# Nanobody variants against the RelE toxin

The target is the bacterial addiction module toxin RelE.

Target sequence: MAWTVEVSDIAEKQLRKLDRPIQKRILDWLDDRLEGCKNPRHFGEPLKGDLLGLWRYRIGNYRIICEIQEDHLVVLALNIGHRREIYR

Starting nanobody, numbered sequentially along the chain: EVQLVESGGGLVQPGGSLTLSCAASGSIDRIIIMAWYRQAPGKKRELVAEINISGIAGYMDSVKGRFTISRDNAKNSVYLQMNSLRAEDTAVYYCAAYVPGGRYFGITHWGQGTLVTVSS

Predicted starting complex, target first:
């Protein structure tokens, strides 16, 4: 079974605020690592506390916070941004 | 097919509160996000708040701390509690449901909209 990446409207808005080379790097990373993968958890780490059940992926100084939806085989990107802005 | 029915709009004074409701029916098992959008006269439709299946919410900056989106999975419903309303919140509010359709592209289903007017 292959997982599909979906991007929420909030995450897309955050992505579009980044410089274009960074947008491309992040989208390329999603295409290379997560889109169509067999195990989305392999490339990231779980979050704790109030964000229990969410996963974080690191791309240089940028972070993607995702919900892994098992029933839909979807990795849903909820937030995308610089590490300084993505943490509460 | 997903059907969305909004309710709860109306006229309210500045500083007041309203709760919007949206009931989803039809092929709802594939919904991965529900959201509220709004469109004021002469403006583009904009995202107000979204909530995933686990109940984790996101908000546009101008409504943070004033609006709360919530979800009742048993009723297949989503709610928008709007507090401290301002004239700038006047708009038609639309419920939306996002269903996966492919890589990065899903299908958004829309309700008919409910009017919220904030006026003295």
């Amino acid at each position: 079974m292959a997982w599909t990446v979906e991007v929420s409207d909030i995450a897309e808005k955050q992505l579009r605020k980044l410089d274009r080379p960074i947008q491309k790097r992040i989208l390329d990373w999603l295409d290379d690592r997560l889109e169509g993968c067999k195990n989305p958890r392999h490339f990231g780490e779980p979050l704790k506390g109030d964000l229990l059940g969410l996963w974080r992926y690191r791309i240089g100084n940028y972070r993607i916070i995702c919900e892994i939806q098992e029933d839909h085989l979807v990795v849903l990107a909820l937030n995308i941004g610089h590490r300084r802005e993505i943490y509460r | 097919e997903v059907q969305l029915v909004e309710s709860g709009g109306g006229l309210v004074q500045p500083g007041g509160s309203l709760t919007l409701s949206c009931a989803a029916s039809g092929s709802i098992d594939r919904i991965i996000i529900m959201a509220w959008y709004r469109q004021a006269p002469g403006k583009k439709r904009e995202l107000v708040a979204e909530i995933n299946i686990s109940g984790i919410a996101g908000y546009m900056d101008s409504v943070k701390g004033r609006f709360t989106i919530s979800r009742d999975n048993a009723k297949n419903s989503v709610y928008l509690q709007m507090n401290s309303l301002r004239a700038e919140d006047t708009a038609v509010y639309y419920c939306a449901a996002y269903v996966p359709g492919g890589r990065y592209f899903g299908i958004t289903h829309w309700g008919q909209g409910t009017l919220v007017t904030v006026s003295s």

All structures and outcomes here are computed predictions, not laboratory measurements.

## Variant 1

Do I53G and F105R together make the starting nanobody's association with the target less stable?

Result: No, predicted stability is about the same. In CDR2, glycine gives up I53's packing against target Q69, and nearby contacts shift. In CDR3, F105 only grazes target E6 and arginine is similarly peripheral, so there is probably little to lose in this pose. The starting design remains the current lead.

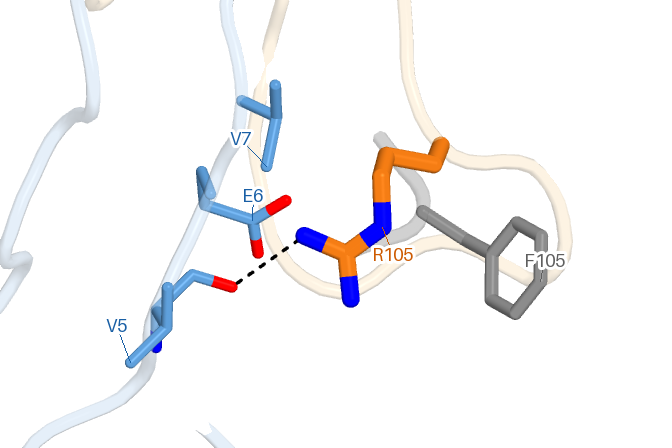
F105R beside target V5, E6 and V7, with the old side chain gray, the new one orange and target residues blue. Only one of the repeated predictions is pictured each time, with dashes for its possible hydrogen bonds; the text follows the consensus of the predictions, so the two can differ.

## Variant 2

Claim: the E50L variant and the current lead bind the target about equally. True or false?

Result: False; the variant is predicted to bind worse. E50 in CDR2 hydrogen-bonds to target S8 and the backbone of D9, and rests against I10. Leucine cannot accept hydrogen bonds with its side chain, which may be why no reliable complex emerges. E50 stays.

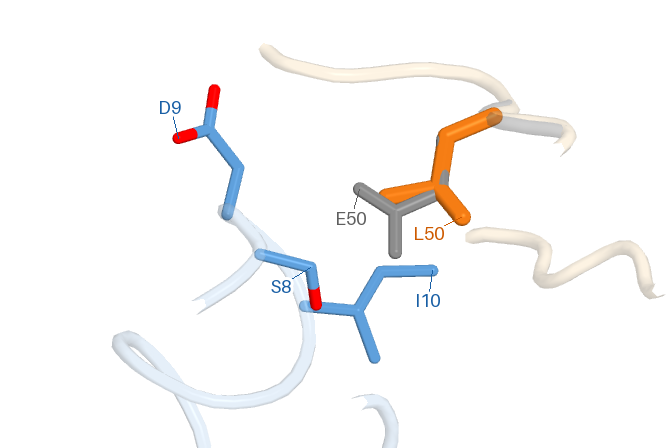
E50L overlaid on the earlier pose, near target S8, D9 and I10.

## Variant 3

What's the binding verdict on D29E with Y104R?

Result: Favorable: stronger predicted binding. In CDR1, E29 keeps D29's backbone hydrogen bond to target H72. In CDR3, Y104 lies against target V5, L30 and D31, hydrogen-bonding to V5 and D31. Arginine instead packs along target E6 and V7, pairs backbones with V7 and forms salt bridges with D31 and E35, while binder R103 loses its bridge to D31.

A long, positive side chain seems suited to this acidic patch, though this variant alone cannot divide the credit. Both changes enter the current lead.

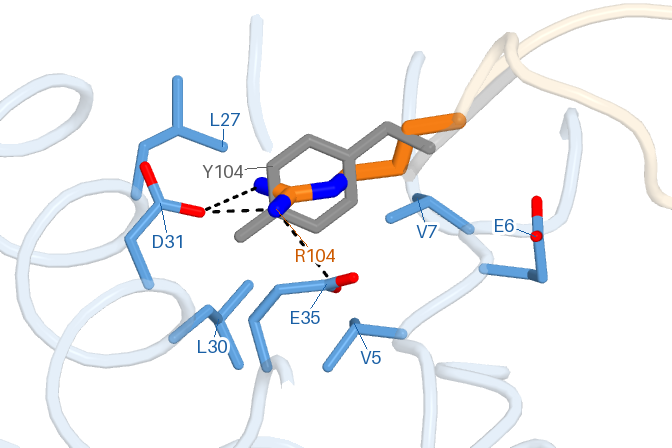
Y104R among target V5, E6, V7, L30, D31 and E35.

## Variant 4

Would you expect R104Y with F105I to destabilise the complex?

Result: Yes, the complex is likely destabilised. Tyrosine returns to the target's V5 backbone and packs near L27 and L30, giving up arginine's salt bridges, although binder R103 regains its own. Isoleucine makes a backbone hydrogen bond to target E6 but lacks the packing that F105 now has against V7, E12 and L15. Either loss could matter, and neither change is kept.

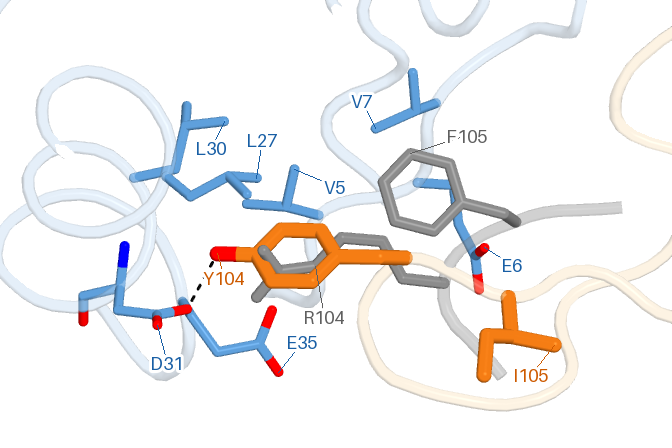
R104Y and F105I beside target V5, E6, V7, L27, D31 and E35.

## Variant 5

Would R104Y alone leave the nanobody binding any differently from the current lead?

Result: Yes, it is predicted to bind more weakly. Tyrosine preserves the backbone pairing with target V7, packs against V5, L27 and L30, and hydrogen-bonds to D31. These contacts apparently cannot replace the salt bridges to D31 and E35. Since binder E29 is unchanged, this comparison isolates the benefit of R104, which stays.

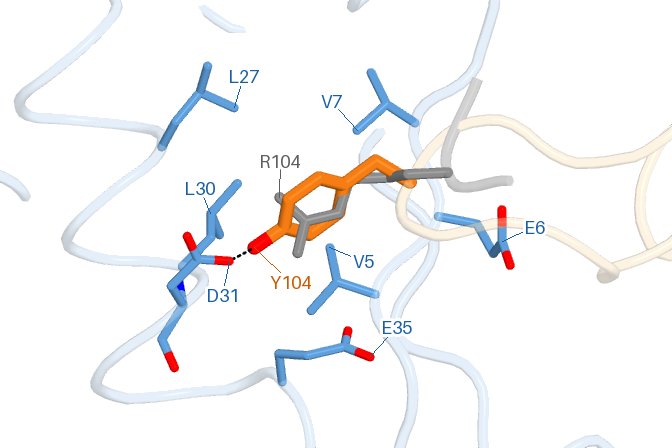
R104Y with target V5, V7, L27, L30, D31 and E35.

## Variant 6

Do E29N and E50M make the association less stable?

Result: Yes, predicted association becomes far less stable. The variant cannot be placed reliably, so its contacts are unknown. E29 bonds to target H72 through its backbone, which asparagine could also do. Methionine, however, lacks the carboxylate that E50 offers target S8 and the D9 and I10 backbone. Given variant 2, E50M is the likelier cause. Both changes are dropped.

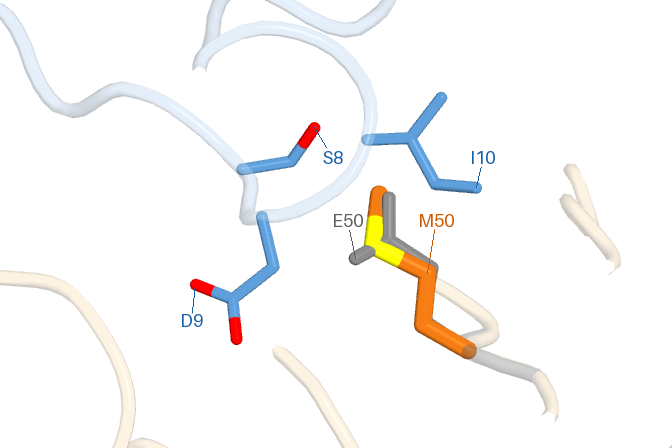
E50M superimposed on the earlier pose beside target S8, D9 and I10.

## Variant 7

Claim: the I53G variant and the current lead bind about equally. True or false?

Result: True, about equally in the prediction. I53 leans on target Q69, whereas glycine makes no lasting contact. As variant 1 suggests, this packing against a polar side chain appears to contribute little. The current lead keeps I53.

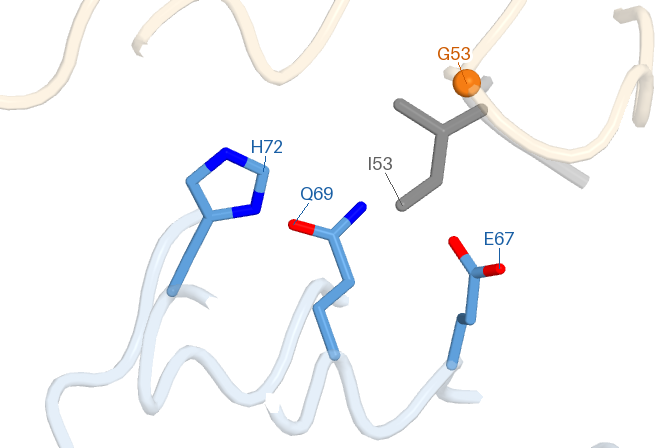
I53G near target E67, Q69 and H72.

## Variant 8

What's the binding verdict on N52L with F105R?

Result: Unfavorable: much weaker predicted binding, with no dependable pose. Leucine lacks the amide with which N52 in CDR2 hydrogen-bonds to target E67. Arginine puts a charge where F105 packs against target V7, E12 and L15. F105R is tolerated in variant 1, but there F105 is scarcely engaged, so either change could be costly here. Neither is kept.

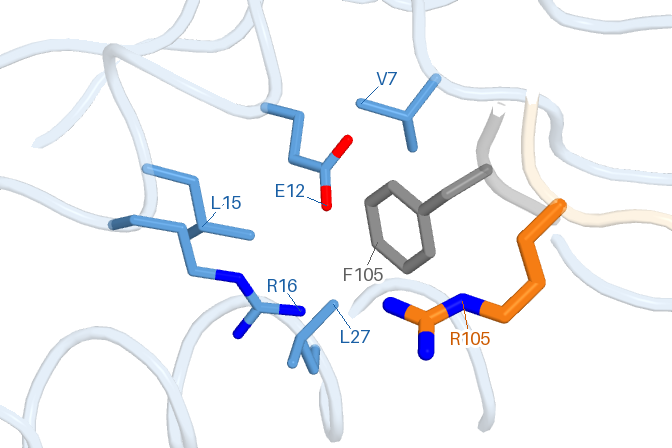
F105R overlaid on the earlier pose, among target V7, E12, L15, R16 and L27.

## Variant 9

Would you expect E50D with R104G to destabilise the complex?

Result: Yes, the complex is likely destabilised severely, and its geometry is uncertain. Aspartate keeps E50's charge but may be too short to reach target S8 and the adjoining backbone. Glycine removes the side chain that bridges to target D31 and E35. The effects cannot be separated, and the current lead stands.

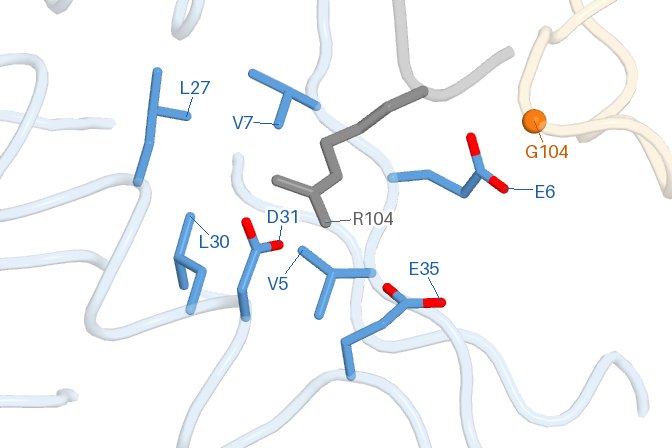
R104G placed on the earlier pose, near target V5, E6, V7, D31 and E35.

## Variant 10

Would I53L with F105G leave the nanobody binding any differently?

Result: Yes, it is expected to bind far more weakly. Leucine only brushes target E67, Q69 and H72. Glycine loses F105's packing against target V7, E12 and L15, and neighbouring binder R104 loses its E6 packing, V7 backbone bond and E35 salt bridge. Since position 53 tolerates glycine, F105G is the stronger suspect, perhaps because the ring steadies CDR3. Both changes are discarded.

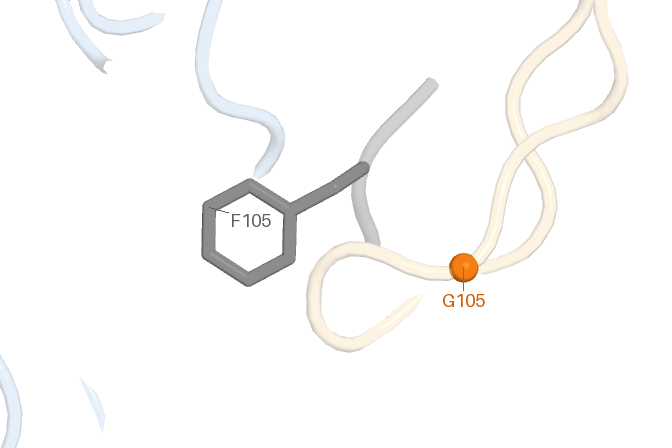
F105G with the old binder laid onto the new pose, where no target residue is near enough to draw.

## Variant 11

Do S54Y and Y59L make the association less stable?

Result: Yes, modelled association becomes far less stable, and no clear pose emerges. Within CDR2, S54 hydrogen-bonds to target E67, while Y59 only skims target I10. A bulky tyrosine may not fit where the small serine sits, although a cost from Y59L cannot be excluded. Neither is carried forward.

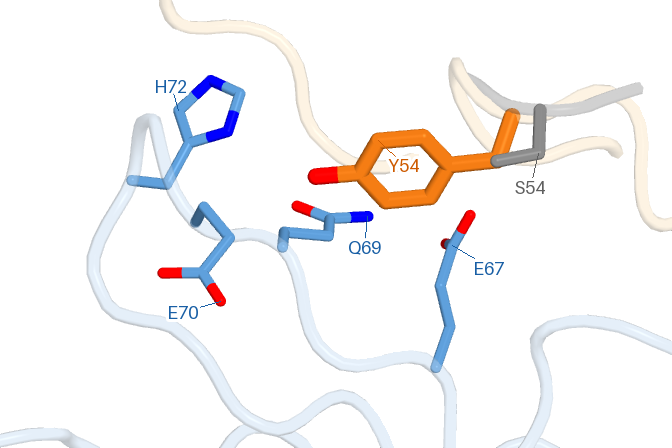
S54Y superimposed on the earlier pose, beside target E67, Q69, E70 and H72.

## Variant 12

Claim: the variant with I56L and Y59S binds about as well as the current lead. True or false?

Result: True, predicted binding is about equal. Leucine retains I56's hydrophobic contact with target L54, though not with L78. Serine, like Y59, hardly meets target I10. The ring at 59 thus seems dispensable, which points toward S54Y in variant 11. The current lead is unchanged.

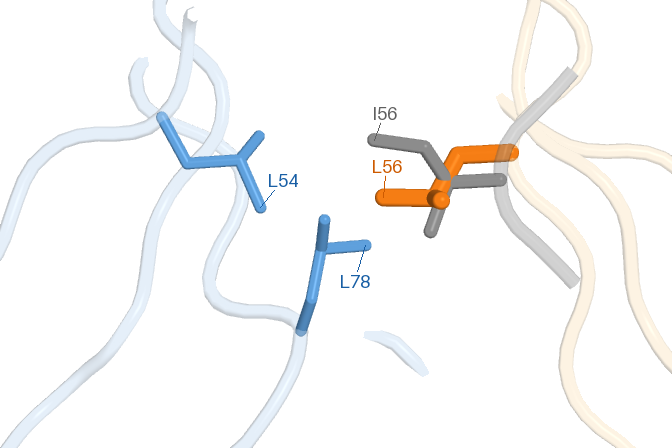
I56L next to target L54 and L78.

## Variant 13

What's the binding verdict on N52F with G58L?

Result: Unfavorable: far weaker predicted binding. Phenylalanine cannot reproduce N52's hydrogen bond to target E67, and leucine adds bulk where G58 just reaches target I10. Lost bonding and crowding in CDR2 are both plausible, but the pose is too uncertain to tell. Neither change is kept.

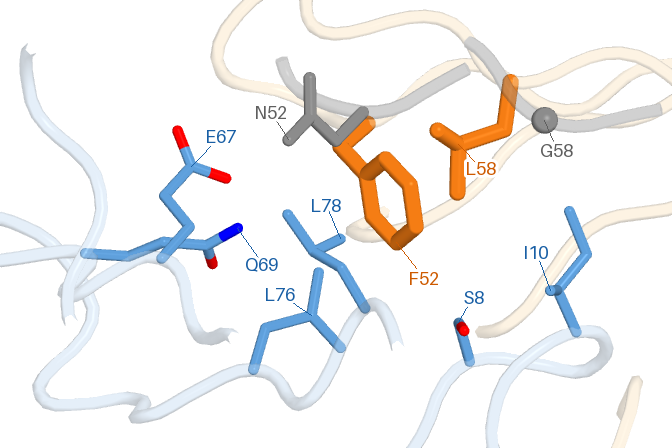
N52F and G58L with target S8, I10, E67, Q69, L76 and L78.

## Variant 14

Would you expect Y98K to destabilise the complex?

Result: No, the complex is likely stabilised, and by a large margin. Y98 in CDR3 packs against target E6 and hydrogen-bonds to it. Lysine keeps the packing and forms a salt bridge. Binder G101 and S54 also gain backbone hydrogen bonds to target E6 and E67, respectively, and binder P100 reaches target V74. Pairing the charges plausibly helps the loops settle against the target's strands. K98 joins the current lead.

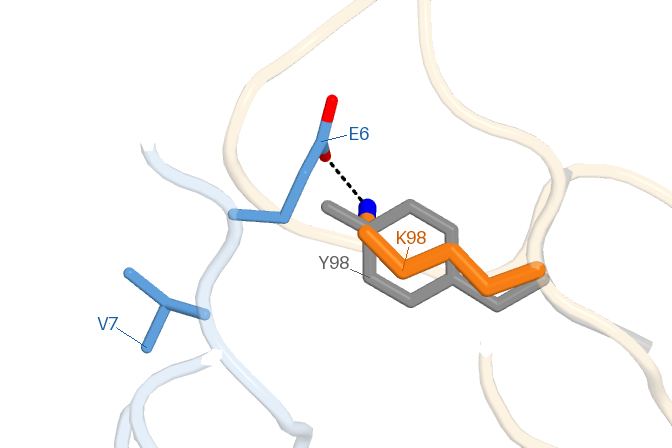
Y98K beside target E6 and V7.

## Variant 15

Would R30I leave the nanobody binding any differently?

Result: Yes, more weakly, according to the prediction. Isoleucine packs against target H72, which R30 only grazes. However, binder E29 loses its backbone bond to H72, and binder I32 loses its H72 packing and its backbone bond to target Q69. The new contact seems to come at the expense of CDR1's placement, and R30 stays.

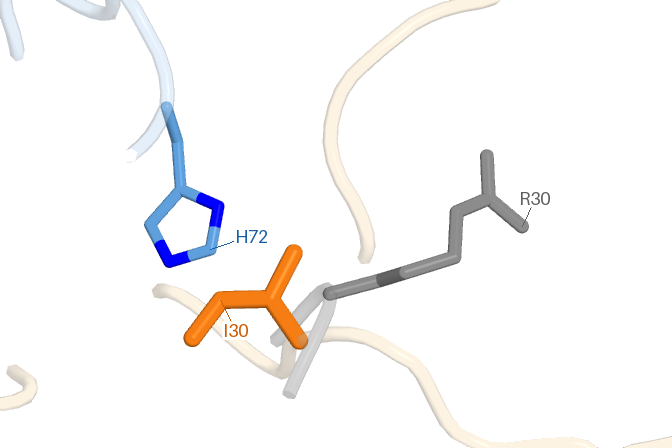
R30I next to target H72.

## Variant 16

Do I31H and G101N make the association less stable?

Result: Yes, computed association becomes less stable. In CDR1, histidine loses I31's faint contact with target H72. In CDR3, asparagine loses G101's backbone bond to target E6, and binder R104 stops packing against target V5 and E6. Glycine may permit a loop shape that asparagine disturbs, but its role is not isolated. Both changes are dropped.

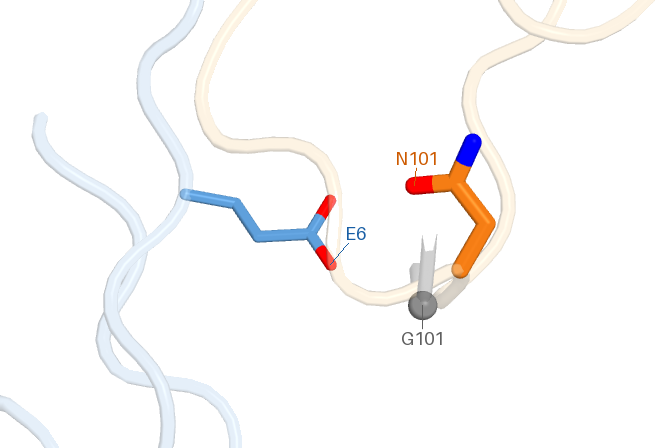
G101N beside target E6.

## Variant 17

Claim: the R104I variant and the current lead bind about equally. True or false?

Result: False; the variant is predicted to bind worse. Isoleucine keeps the backbone pairing with target V7 and packs against V7 and L27, but cannot bridge to D31 or E35. Binder K98 also shifts its salt bridge from target E6 to D9. As with tyrosine, packing appears to be a poor substitute for positive charge. R104 stays.

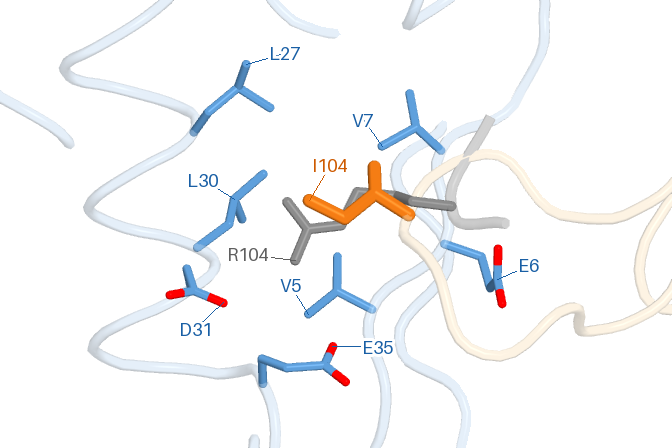
R104I among target V5, E6, V7, L27, D31 and E35.

## What RelE wants from a binder

The best design carries D29E, Y98K and Y104R. It has a confidently modelled interface and is predicted to bind far better than the start.

Final sequence: EVQLVESGGGLVQPGGSLTLSCAASGSIERIIIMAWYRQAPGKKRELVAEINISGIAGYMDSVKGRFTISRDNAKNSVYLQMNSLRAEDTAVYYCAAKVPGGRRFGITHWGQGTLVTVSS

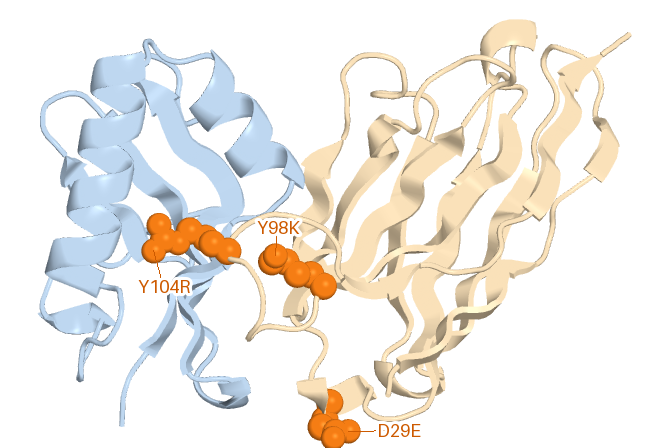
The final complex, with the target pale blue, the binder pale orange and the side chains from D29E, Y98K and Y104R as orange spheres.

The predictions favor positive CDR3 side chains facing the target's acids: K98 for target E6, and R104 for target D31 and E35. Alongside R104, they appear to favor aromatic F105 against target V7, E12 and L15. In CDR2 they favor hydrogen-bonding side chains, with E50 at target S8 to I10, and probably the small N52 and S54 at target E67.

They argue against hydrophobic replacements at binder position 50, tyrosine or isoleucine at 104, and isoleucine at 30. Paired changes also suggest avoiding hydrophobic residues at 52, added bulk at 54, 58 or 101, and loss of the ring at 105. Binder positions 53, 56 and 59 look more forgiving, accepting glycine, leucine and serine, respectively, with little predicted effect.